# Shaping a nanobody against a YCII-related domain

The surface this nanobody covers is a helical face of a YCII-related domain-containing protein from Actinomycetota. It is rich in acidic side chains, with hydrophobic residues set among them. Every structure here is a model, and every effect on binding comes from calculation rather than experiment.

Target sequence: MSSVIEYTMHVKPGQYEIVMEAYVDFADRFGESNPTEDLILVTGDPTAGVIRGIGVFTSGDEALDVVSAGMFVDFRDSVADLLAELPVRVDLDLVHVFVK

Starting nanobody: EVQLQASGGGFVQPGGSLRLSCAASGYTISGRSMGWFRQAPGKEREFVSAIGGRLGGLTYYADSVKGRFTISRDNSKNTVYLQMNSLRAEDTATYYCAPLKFFAPDTKASSIDYWGQGTQVTVSS

The two are predicted to dock like this:
């Protein structure tokens, strides 16, 4: 059953481009190392200072977390001081996708 | 097999310039973040500069080299460069390039999976 992880970061003023560059780089590397991630969307609102990743996974995330945990921790630690608040992870069911 | 070959070091007087090159083989740098590090005698290897592989190639520099060094890349030659201007005695070190897991300010040397051969830069009067 497919699932979705939303990961939201609120960046400090002036740090949006650094964190976005780091996150896009991480997202690609994470996806390359994790065969259960089918799709990643990275969105940003530079005015609000919000960066969000929306990952779609083929199955539950327990095996995923073990394989990729070190890489995620490295990323989280590398940008921690650039965020205005703790990042938020939300786990969701994938209900519907339409692609034209 | 991944290989990273740094070159272009040498002897230079204070105030001089050098351009370092890092040619990669077995590893495609396009789309990947790359960094320069250095190690002076008796010191730990330290971050010098990074260049992103996504979103237009954002650059970042350690405070000690900011304004004097410029990192760049030529993806068609699979090569990263470090232009070093206004060199000082404290820039004397072996310089290394490395692929980064992702773009980050002040990347720790301990997080690097691959180290190529370094090139010696010696700045003396």
């Amino acid at each position: 059953m497919s699932s979705v992880i939303e990961y939201t970061m609120h960046v400090k003023p002036g740090q949006y481009e650094i964190v976005m560059e780091a996150y896009v780089d991480f997202a690609d590397r994470f996806g390359e190392s994790n065969p259960t991630e089918d799709l990643i969307l990275v969105t940003g609102d530079p005015t609000a200072g919000v960066i969000r990743g929306i990952g779609v996974f083929t199955s539950g995330d327990e095996a995923l977390d073990v394989v990729s945990a070190g890489m995620f921790v490295d990323f989280r630690d590398s940008v921690a001081d650039l965020l205005a608040e703790l990042p938020v992870r939300v786990d969701l069911d994938l209900v519907h996708v339409f692609v034209k | 097999e991944v290989q990273l070959q740094a070159s272009g070091g040498g002897f230079v007087q204070p105030g001089g310039s050098l351009r370092l090159s890092c040619a990669a083989s077995g590893y495609t740098i396009s789309g990947r973040s790359m960094g320069w590090f250095r190690q002076a005698p008796g010191k730990e290897r330290e971050f010098v500069s990074a260049i992103g592989g996504r979103l237009g190639g954002l650059t970042y520099y350690a405070d000690s080299v900011k304004g004097r060094f410029t990192i760049s890349r030529d993806n068609s030659k699979n090569t990263v460069y470090l232009q070093m201007n206004s060199l000082r005695a404290e820039d004397t070190a072996t310089y290394y390039c490395a692929p980064l897991k992702f773009f980050a300010p002040d990347t720790k040397a301990s997080s690097i999976d691959y180290w190529g051969q370094g090139t010696q830069v010696t700045v003396s009067s």

Residues are numbered sequentially along each chain, not by an antibody scheme. At the start, the binder's CDR1 places Arg32 against the target's Glu32 and Ser33 against its Asp25. In CDR2, Arg54 pairs with the target's Asp28, while Leu55 and Leu58 rest around its Glu21. In CDR3, Lys101 pairs with the target's Asp74, and Phe102 lies against its Phe26 and Phe75. Each candidate is made from the best design so far and compared with it, and all substitutions are in the binder.

1. Phe103 to Tyr, assessed against the target, gives no predicted change in affinity. This CDR3 phenylalanine packs against the target's Glu21 and makes a backbone hydrogen bond with Asp25. Tyrosine keeps both and also reaches Ile18 and Ala22, but the wider contact brings no evident benefit. The starting design stays.

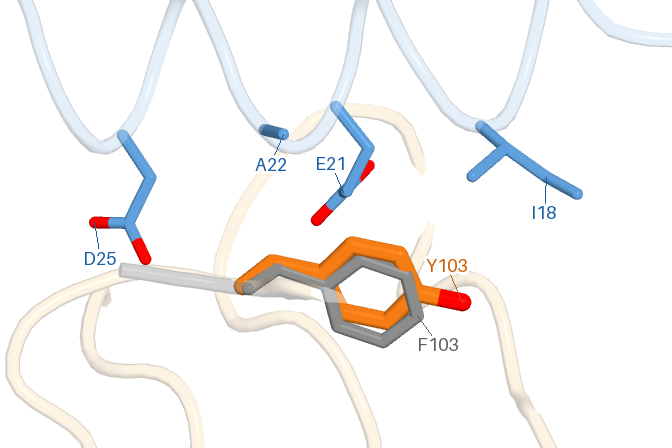
Phe103 to Tyr, with the old side chain in gray, the new one in orange, and the target's Ile18, Glu21, Ala22 and Asp25 in blue. These views use one predicted model apiece and draw its polar contacts as dashes; the description keeps to bonds found in a majority of the models.

2. The candidate combining Gly56 to Tyr with Lys101 to Arg is predicted to bind far more tightly than the starting design. In CDR2, Gly56 has no steady contact, whereas tyrosine lies across the target's Glu17, Met20 and Glu21. Binder residues 56, 57 and 58 all gain backbone hydrogen bonds with Glu21, although Arg54 loses its own. Arg101 keeps the salt bridge to the target's Asp74 but drops a backbone hydrogen bond with Arg29, and Phe102 gains contact with Met71. A better seated CDR2 is a plausible explanation, though this candidate cannot separate the two substitutions. Both are carried forward.

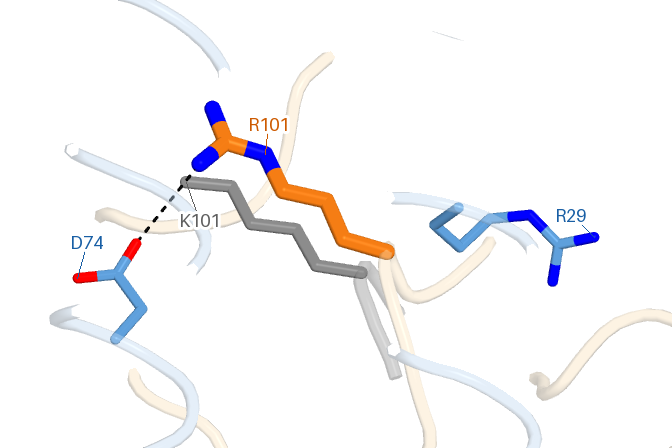
Lys101 to Arg, with the target's Arg29 and Asp74.

3. The short version for Tyr56 to Leu with Phe103 to Tyr: likely much worse binding. The model finds no reliable placement for the binder, so there are no new contacts to read. Tyr103 was harmless in the starting design, which casts suspicion on leucine, perhaps a poor stand-in for a flat ring over the target's Glu17, Met20 and Glu21. That remains an inference, and neither substitution is kept.

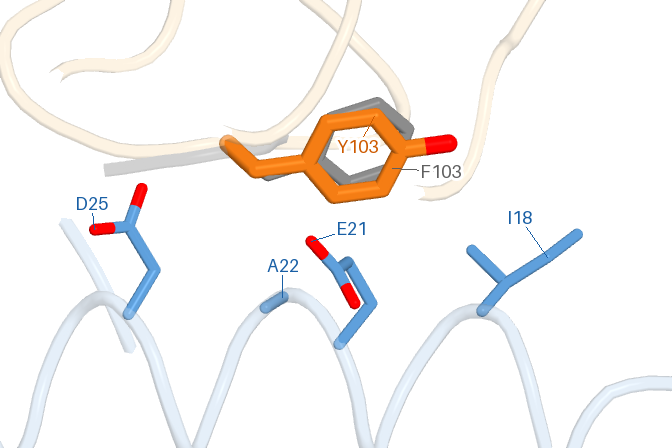
Phe103 to Tyr, with the target's Ile18, Glu21, Ala22 and Asp25.

4. Ile112 to Val leaves the computed affinity about where it was. Neither side chain at this CDR3 position touches the target steadily, so removing one carbon has little to disturb. Phe102 loses contact with the target's Met71 at no apparent cost. Ile112 stays.

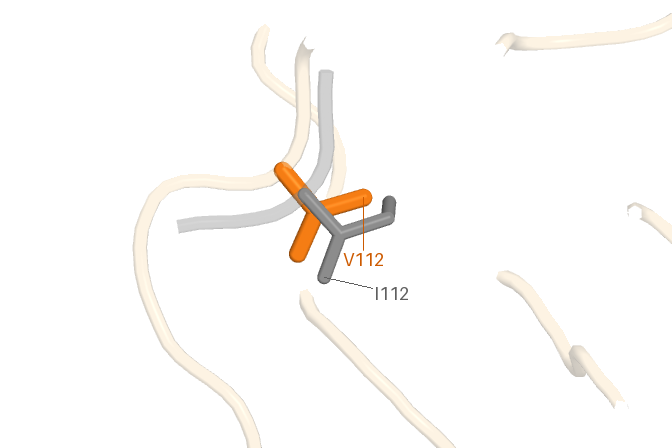
Ile112 to Val, with no target residue close enough to be drawn.

5. The Phe103 to Thr candidate is expected to bind more strongly than the best design so far. The ring packs on the target's Glu21 and Ala22, and the residue makes a backbone hydrogen bond with Asp25; threonine only grazes these three. Its neighbors gain instead: Arg101 now rests on the target's Met71, and Phe102 trades Met71 for Ala22 and Ser78. A smaller residue may give Phe102 room to settle, which would fit the lack of benefit from tyrosine. Thr103 is carried forward.

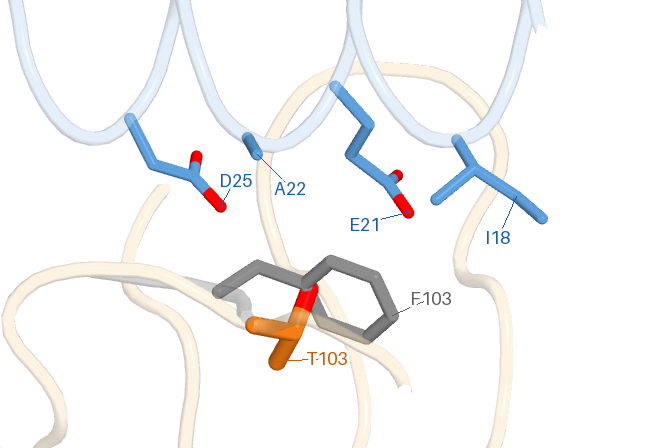
Phe103 to Thr, with the target's Ile18, Glu21, Ala22 and Asp25.

6. For Arg101 to Lys, the forecast is essentially unchanged binding. Lysine still packs against the target's Met71 but loses the salt bridge to Asp74, so that pairing seems dispensable here. This reversal also points to Tyr56 as the main source of the gain in candidate 2, although position 103 has changed since. Arg101 stays.

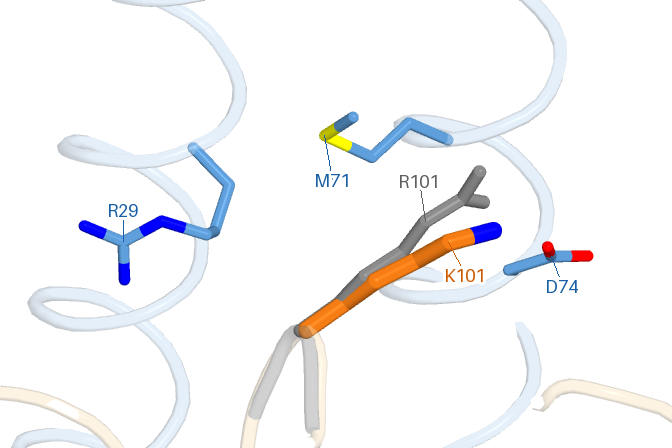
Arg101 to Lys, with the target's Arg29, Met71 and Asp74.

7. Gly57 to Arg brings a large predicted loss of affinity. The CDR2 glycine hydrogen-bonds through its backbone to the target's Glu21, and with arginine no dependable complex emerges. A positive charge might seem suited to an acidic surface, but the loop may need glycine's small size or its access to unusual backbone angles. Gly57 stays.

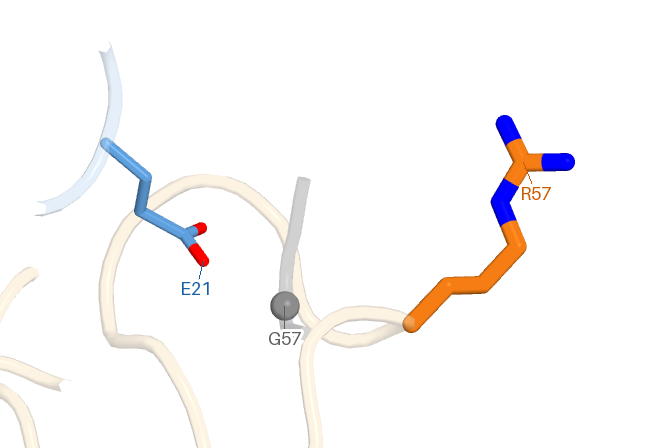
Gly57 to Arg, laid onto the earlier design's pose, with the target's Glu21.

8. The Leu55 to Trp candidate is likely to bind far more weakly than the best design so far. Leucine fits against the target's Met20, Glu21 and Val24 and makes a backbone hydrogen bond with Glu21. Tryptophan retains only the Val24 contact. Its broad ring system is probably too large for this spot, however hydrophobic it is. Leu55 stays.

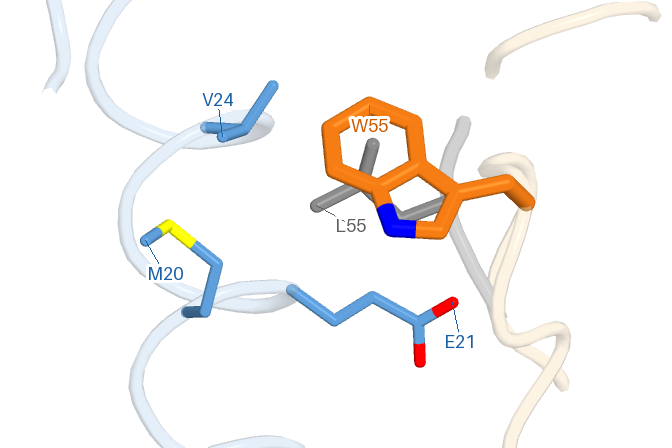
Leu55 to Trp, with the target's Met20, Glu21 and Val24.

9. In brief, Tyr56 to Arg means much poorer predicted binding. Tyrosine covers the target's Glu17, Met20 and Glu21, while the arginine candidate has no convincing bound arrangement. Two nearby glutamates are evidently not enough to make a positive side chain a good replacement for the ring. The substitution is dropped.

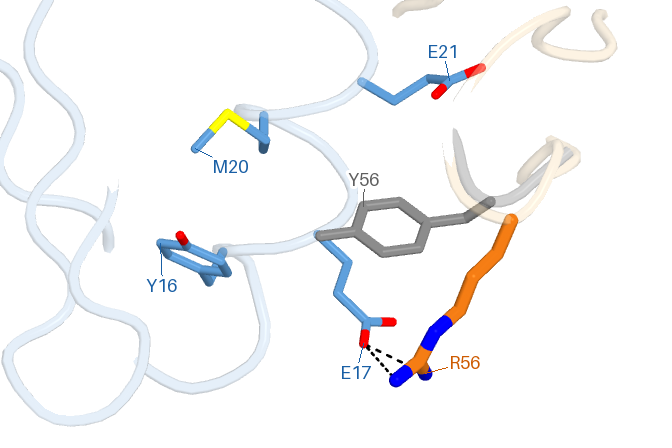
Tyr56 to Arg, with the target's Tyr16, Glu17, Met20 and Glu21.

10. Tyr56 to Glu produces a steep fall in modelled affinity. Again the binder cannot be placed with confidence. Glutamate gives up the ring and would put a negative charge beside the target's Glu17 and Glu21. Repulsion may contribute, but since arginine also fares badly, lost aromatic packing is the more general explanation. Tyr56 stays.

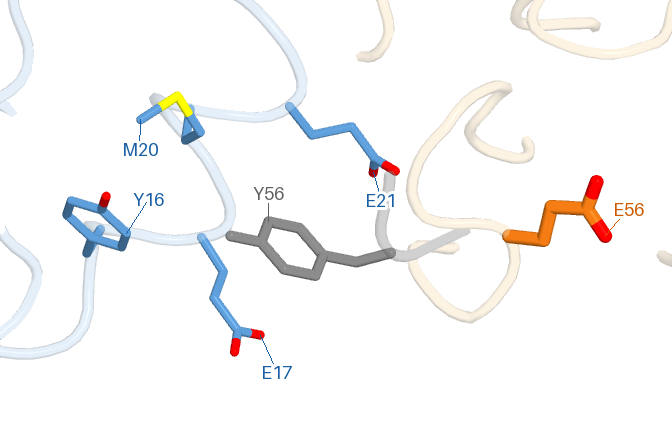
Tyr56 to Glu, laid onto the earlier design's pose, with the target's Tyr16, Glu17, Met20 and Glu21.

11. The Gly57 to Ala candidate is predicted to bind far less well than the best design so far. One added methyl group is enough to leave the model without a settled complex. Together with the arginine result, this suggests that the loop needs glycine to present its backbone to the target's Glu21. Gly57 stays.

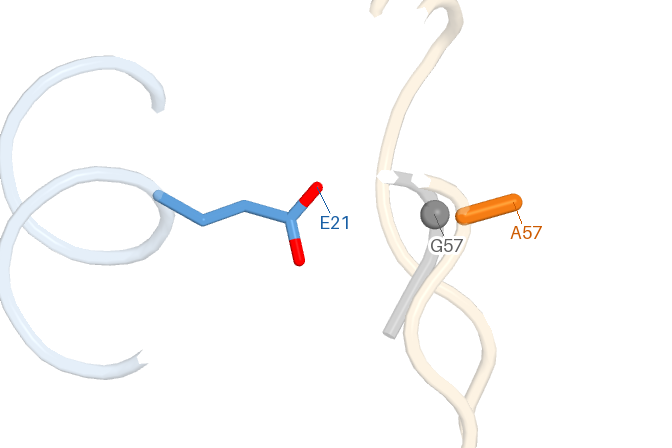
Gly57 to Ala, laid onto the earlier design's pose, with the target's Glu21.

12. The short version for Tyr56 to Lys: likely worse binding. Lysine keeps the backbone hydrogen bond with the target's Glu21, touches Glu17 and forms a salt bridge with it. However, it no longer packs on Met20 or Glu21, and the binder's Leu55 loses contact with Val24. The new charge pair apparently does not repay the lost packing, though the contacts do not explain why lysine suffers less than arginine. Tyr56 stays.

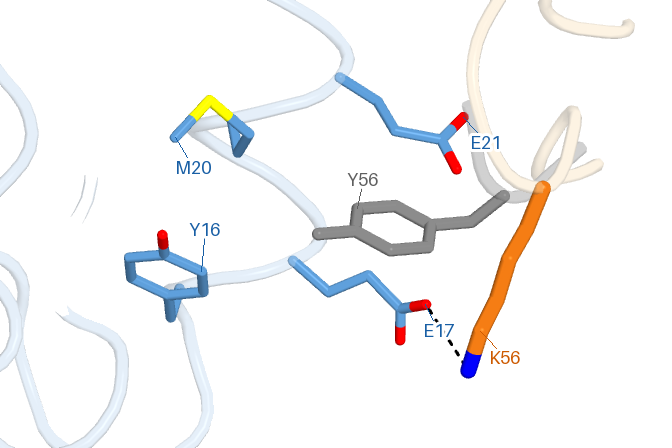
Tyr56 to Lys, with the target's Tyr16, Glu17, Met20 and Glu21.

13. Gly31 to His with Arg101 to Gly lowers the computed affinity. In CDR1, Gly31 brushes the target's Asp25, and histidine makes no steady contact. Gly101 loses arginine's hold on the target's Met71 and Asp74, only skimming Asp25 and Arg29. Phe102 shifts from Ser78 to Arg29, Thr103 picks up Ser78, and Ser33 loses its hydrogen bond to Asp25. Removing the long side chain at 101 may loosen CDR3, but histidine could share the blame. Neither is kept.

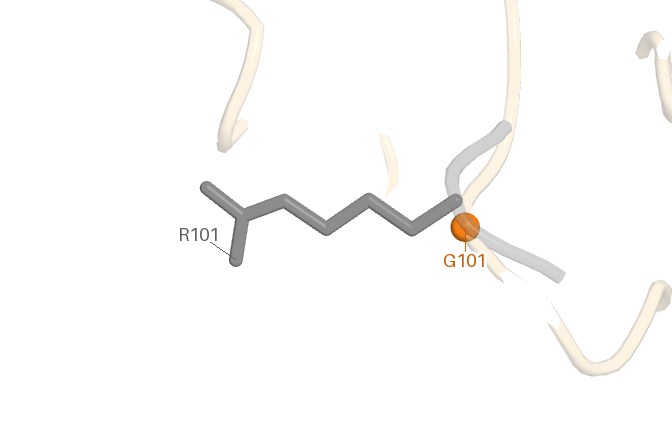
Arg101 to Gly, with the old binder laid onto the new pose and no target residue close enough to be drawn.

14. The Ser33 to Ala candidate is expected to bind more tightly than the best design so far. Serine hydrogen-bonds to the target's Asp25, which alanine only just reaches. The binder's Gly53 and Arg54 now make backbone hydrogen bonds with Asp25 instead, and Arg101 gains a backbone-to-backbone bond with the target's Phe26, while Tyr56 loses contact with Met20. Removing the hydroxyl may free Asp25 for better partners, so giving up a hydrogen bond can help. Ala33 is carried forward.

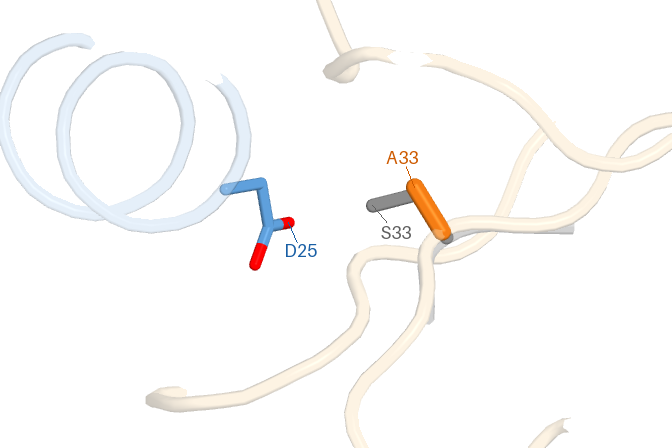
Ser33 to Ala, with the target's Asp25.

15. For Leu55 to Ile with Leu58 to Gln, the outlook is much weaker predicted binding. Leu55 covers the target's Met20, Glu21 and Val24, and Leu58 covers Glu17, Ile18 and Glu21; the candidate yields no trustworthy complex. Isoleucine branches closer to the backbone and glutamine is polar, so either could upset the fit. Both leucines stay.

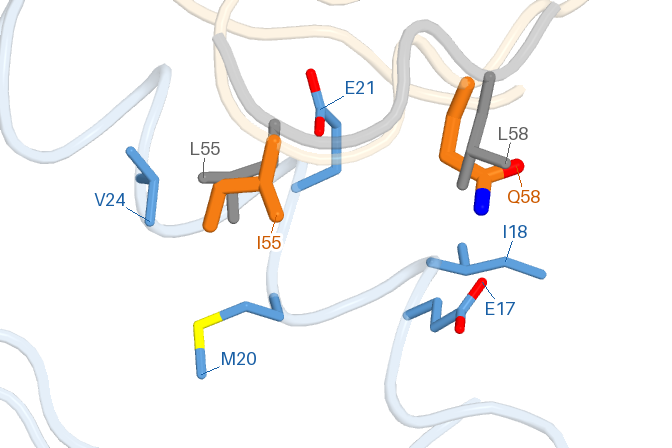
Leu55 to Ile and Leu58 to Gln, with the target's Glu17, Ile18, Met20, Glu21 and Val24.

16. Leu55 to Ser with Pro105 to Ala causes a large drop in predicted affinity. The binder's position becomes uncertain. Serine is too small and polar to reproduce leucine's packing on the target's Met20 and Val24. Pro105, in CDR3, only grazes the target's Ile18 and Leu82, but may stiffen its loop, so the loss cannot be assigned to serine alone. Neither is kept.

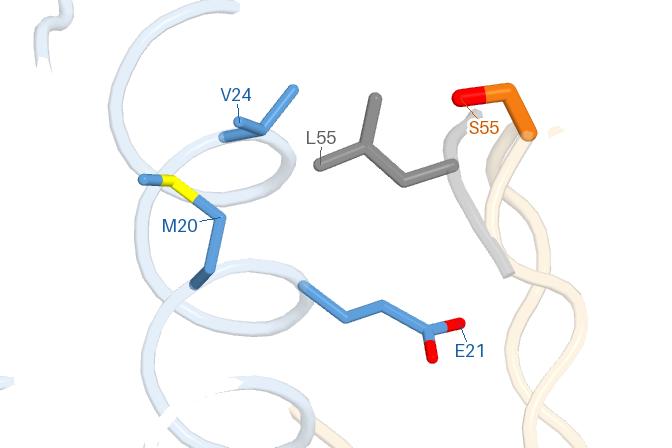
Leu55 to Ser, with the target's Met20, Glu21 and Val24.

17. The Asp106 to Ser candidate is likely to bind about as well as the best design so far. This CDR3 aspartate has no steady contact, and serine merely brushes the target's Ser78, while Tyr56 regains Met20. Removing a negative charge at the edge of the interface seems to matter little. Asp106 stays.

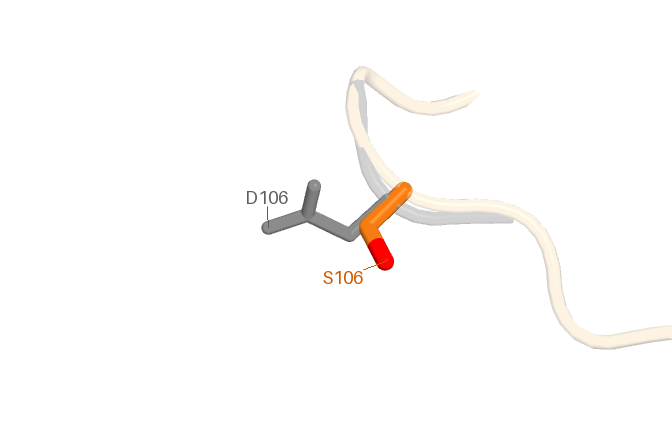
Asp106 to Ser, with no target residue close enough to be drawn.

The best design overall is candidate 14, which carries Ser33 to Ala, Gly56 to Tyr, Lys101 to Arg and Phe103 to Thr. Its interface is confidently modelled, and it is predicted to bind far better than the starting nanobody.

Final nanobody: EVQLQASGGGFVQPGGSLRLSCAASGYTISGRAMGWFRQAPGKEREFVSAIGGRLYGLTYYADSVKGRFTISRDNSKNTVYLQMNSLRAEDTATYYCAPLRFTAPDTKASSIDYWGQGTQVTVSS

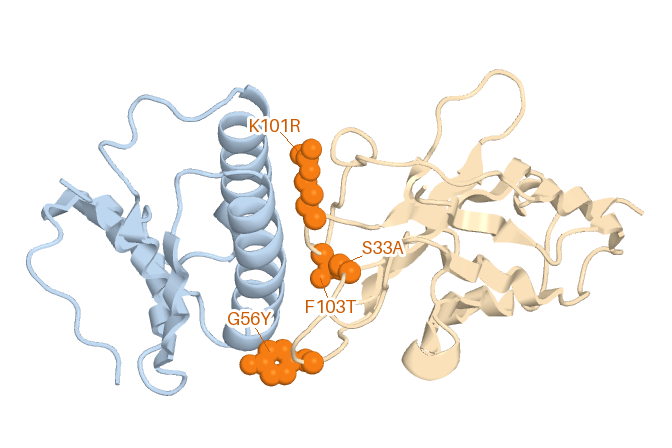
The whole final complex, with the target in pale blue, the binder in pale orange and the side chains that differ from the start as orange spheres.

Against this target, the predictions favor a CDR2 whose backbone, from position 55 to 58, hydrogen-bonds to the target's Glu21. That stretch does best with leucine at 55, tyrosine at 56 and glycine at 57. Leu58 packs on the target's Ile18, though it is never changed alone. A small nonpolar residue at binder position 33 appears to leave the target's Asp25 to the backbone of residues 53 and 54.

In CDR3, the models favor arginine or lysine at 101, lying against the target's Met71, and threonine over a ring at 103. Phe102 sits against the target's Phe26 and Phe75, while Arg32 and Arg54 pair with its Glu32 and Asp28; all three binder residues carry contacts, but their replacements are untested. The changes to avoid, on these predictions, are a side chain at 57, extra bulk at 55, and a charge of either sign in place of the ring at 56, however acidic the surface looks.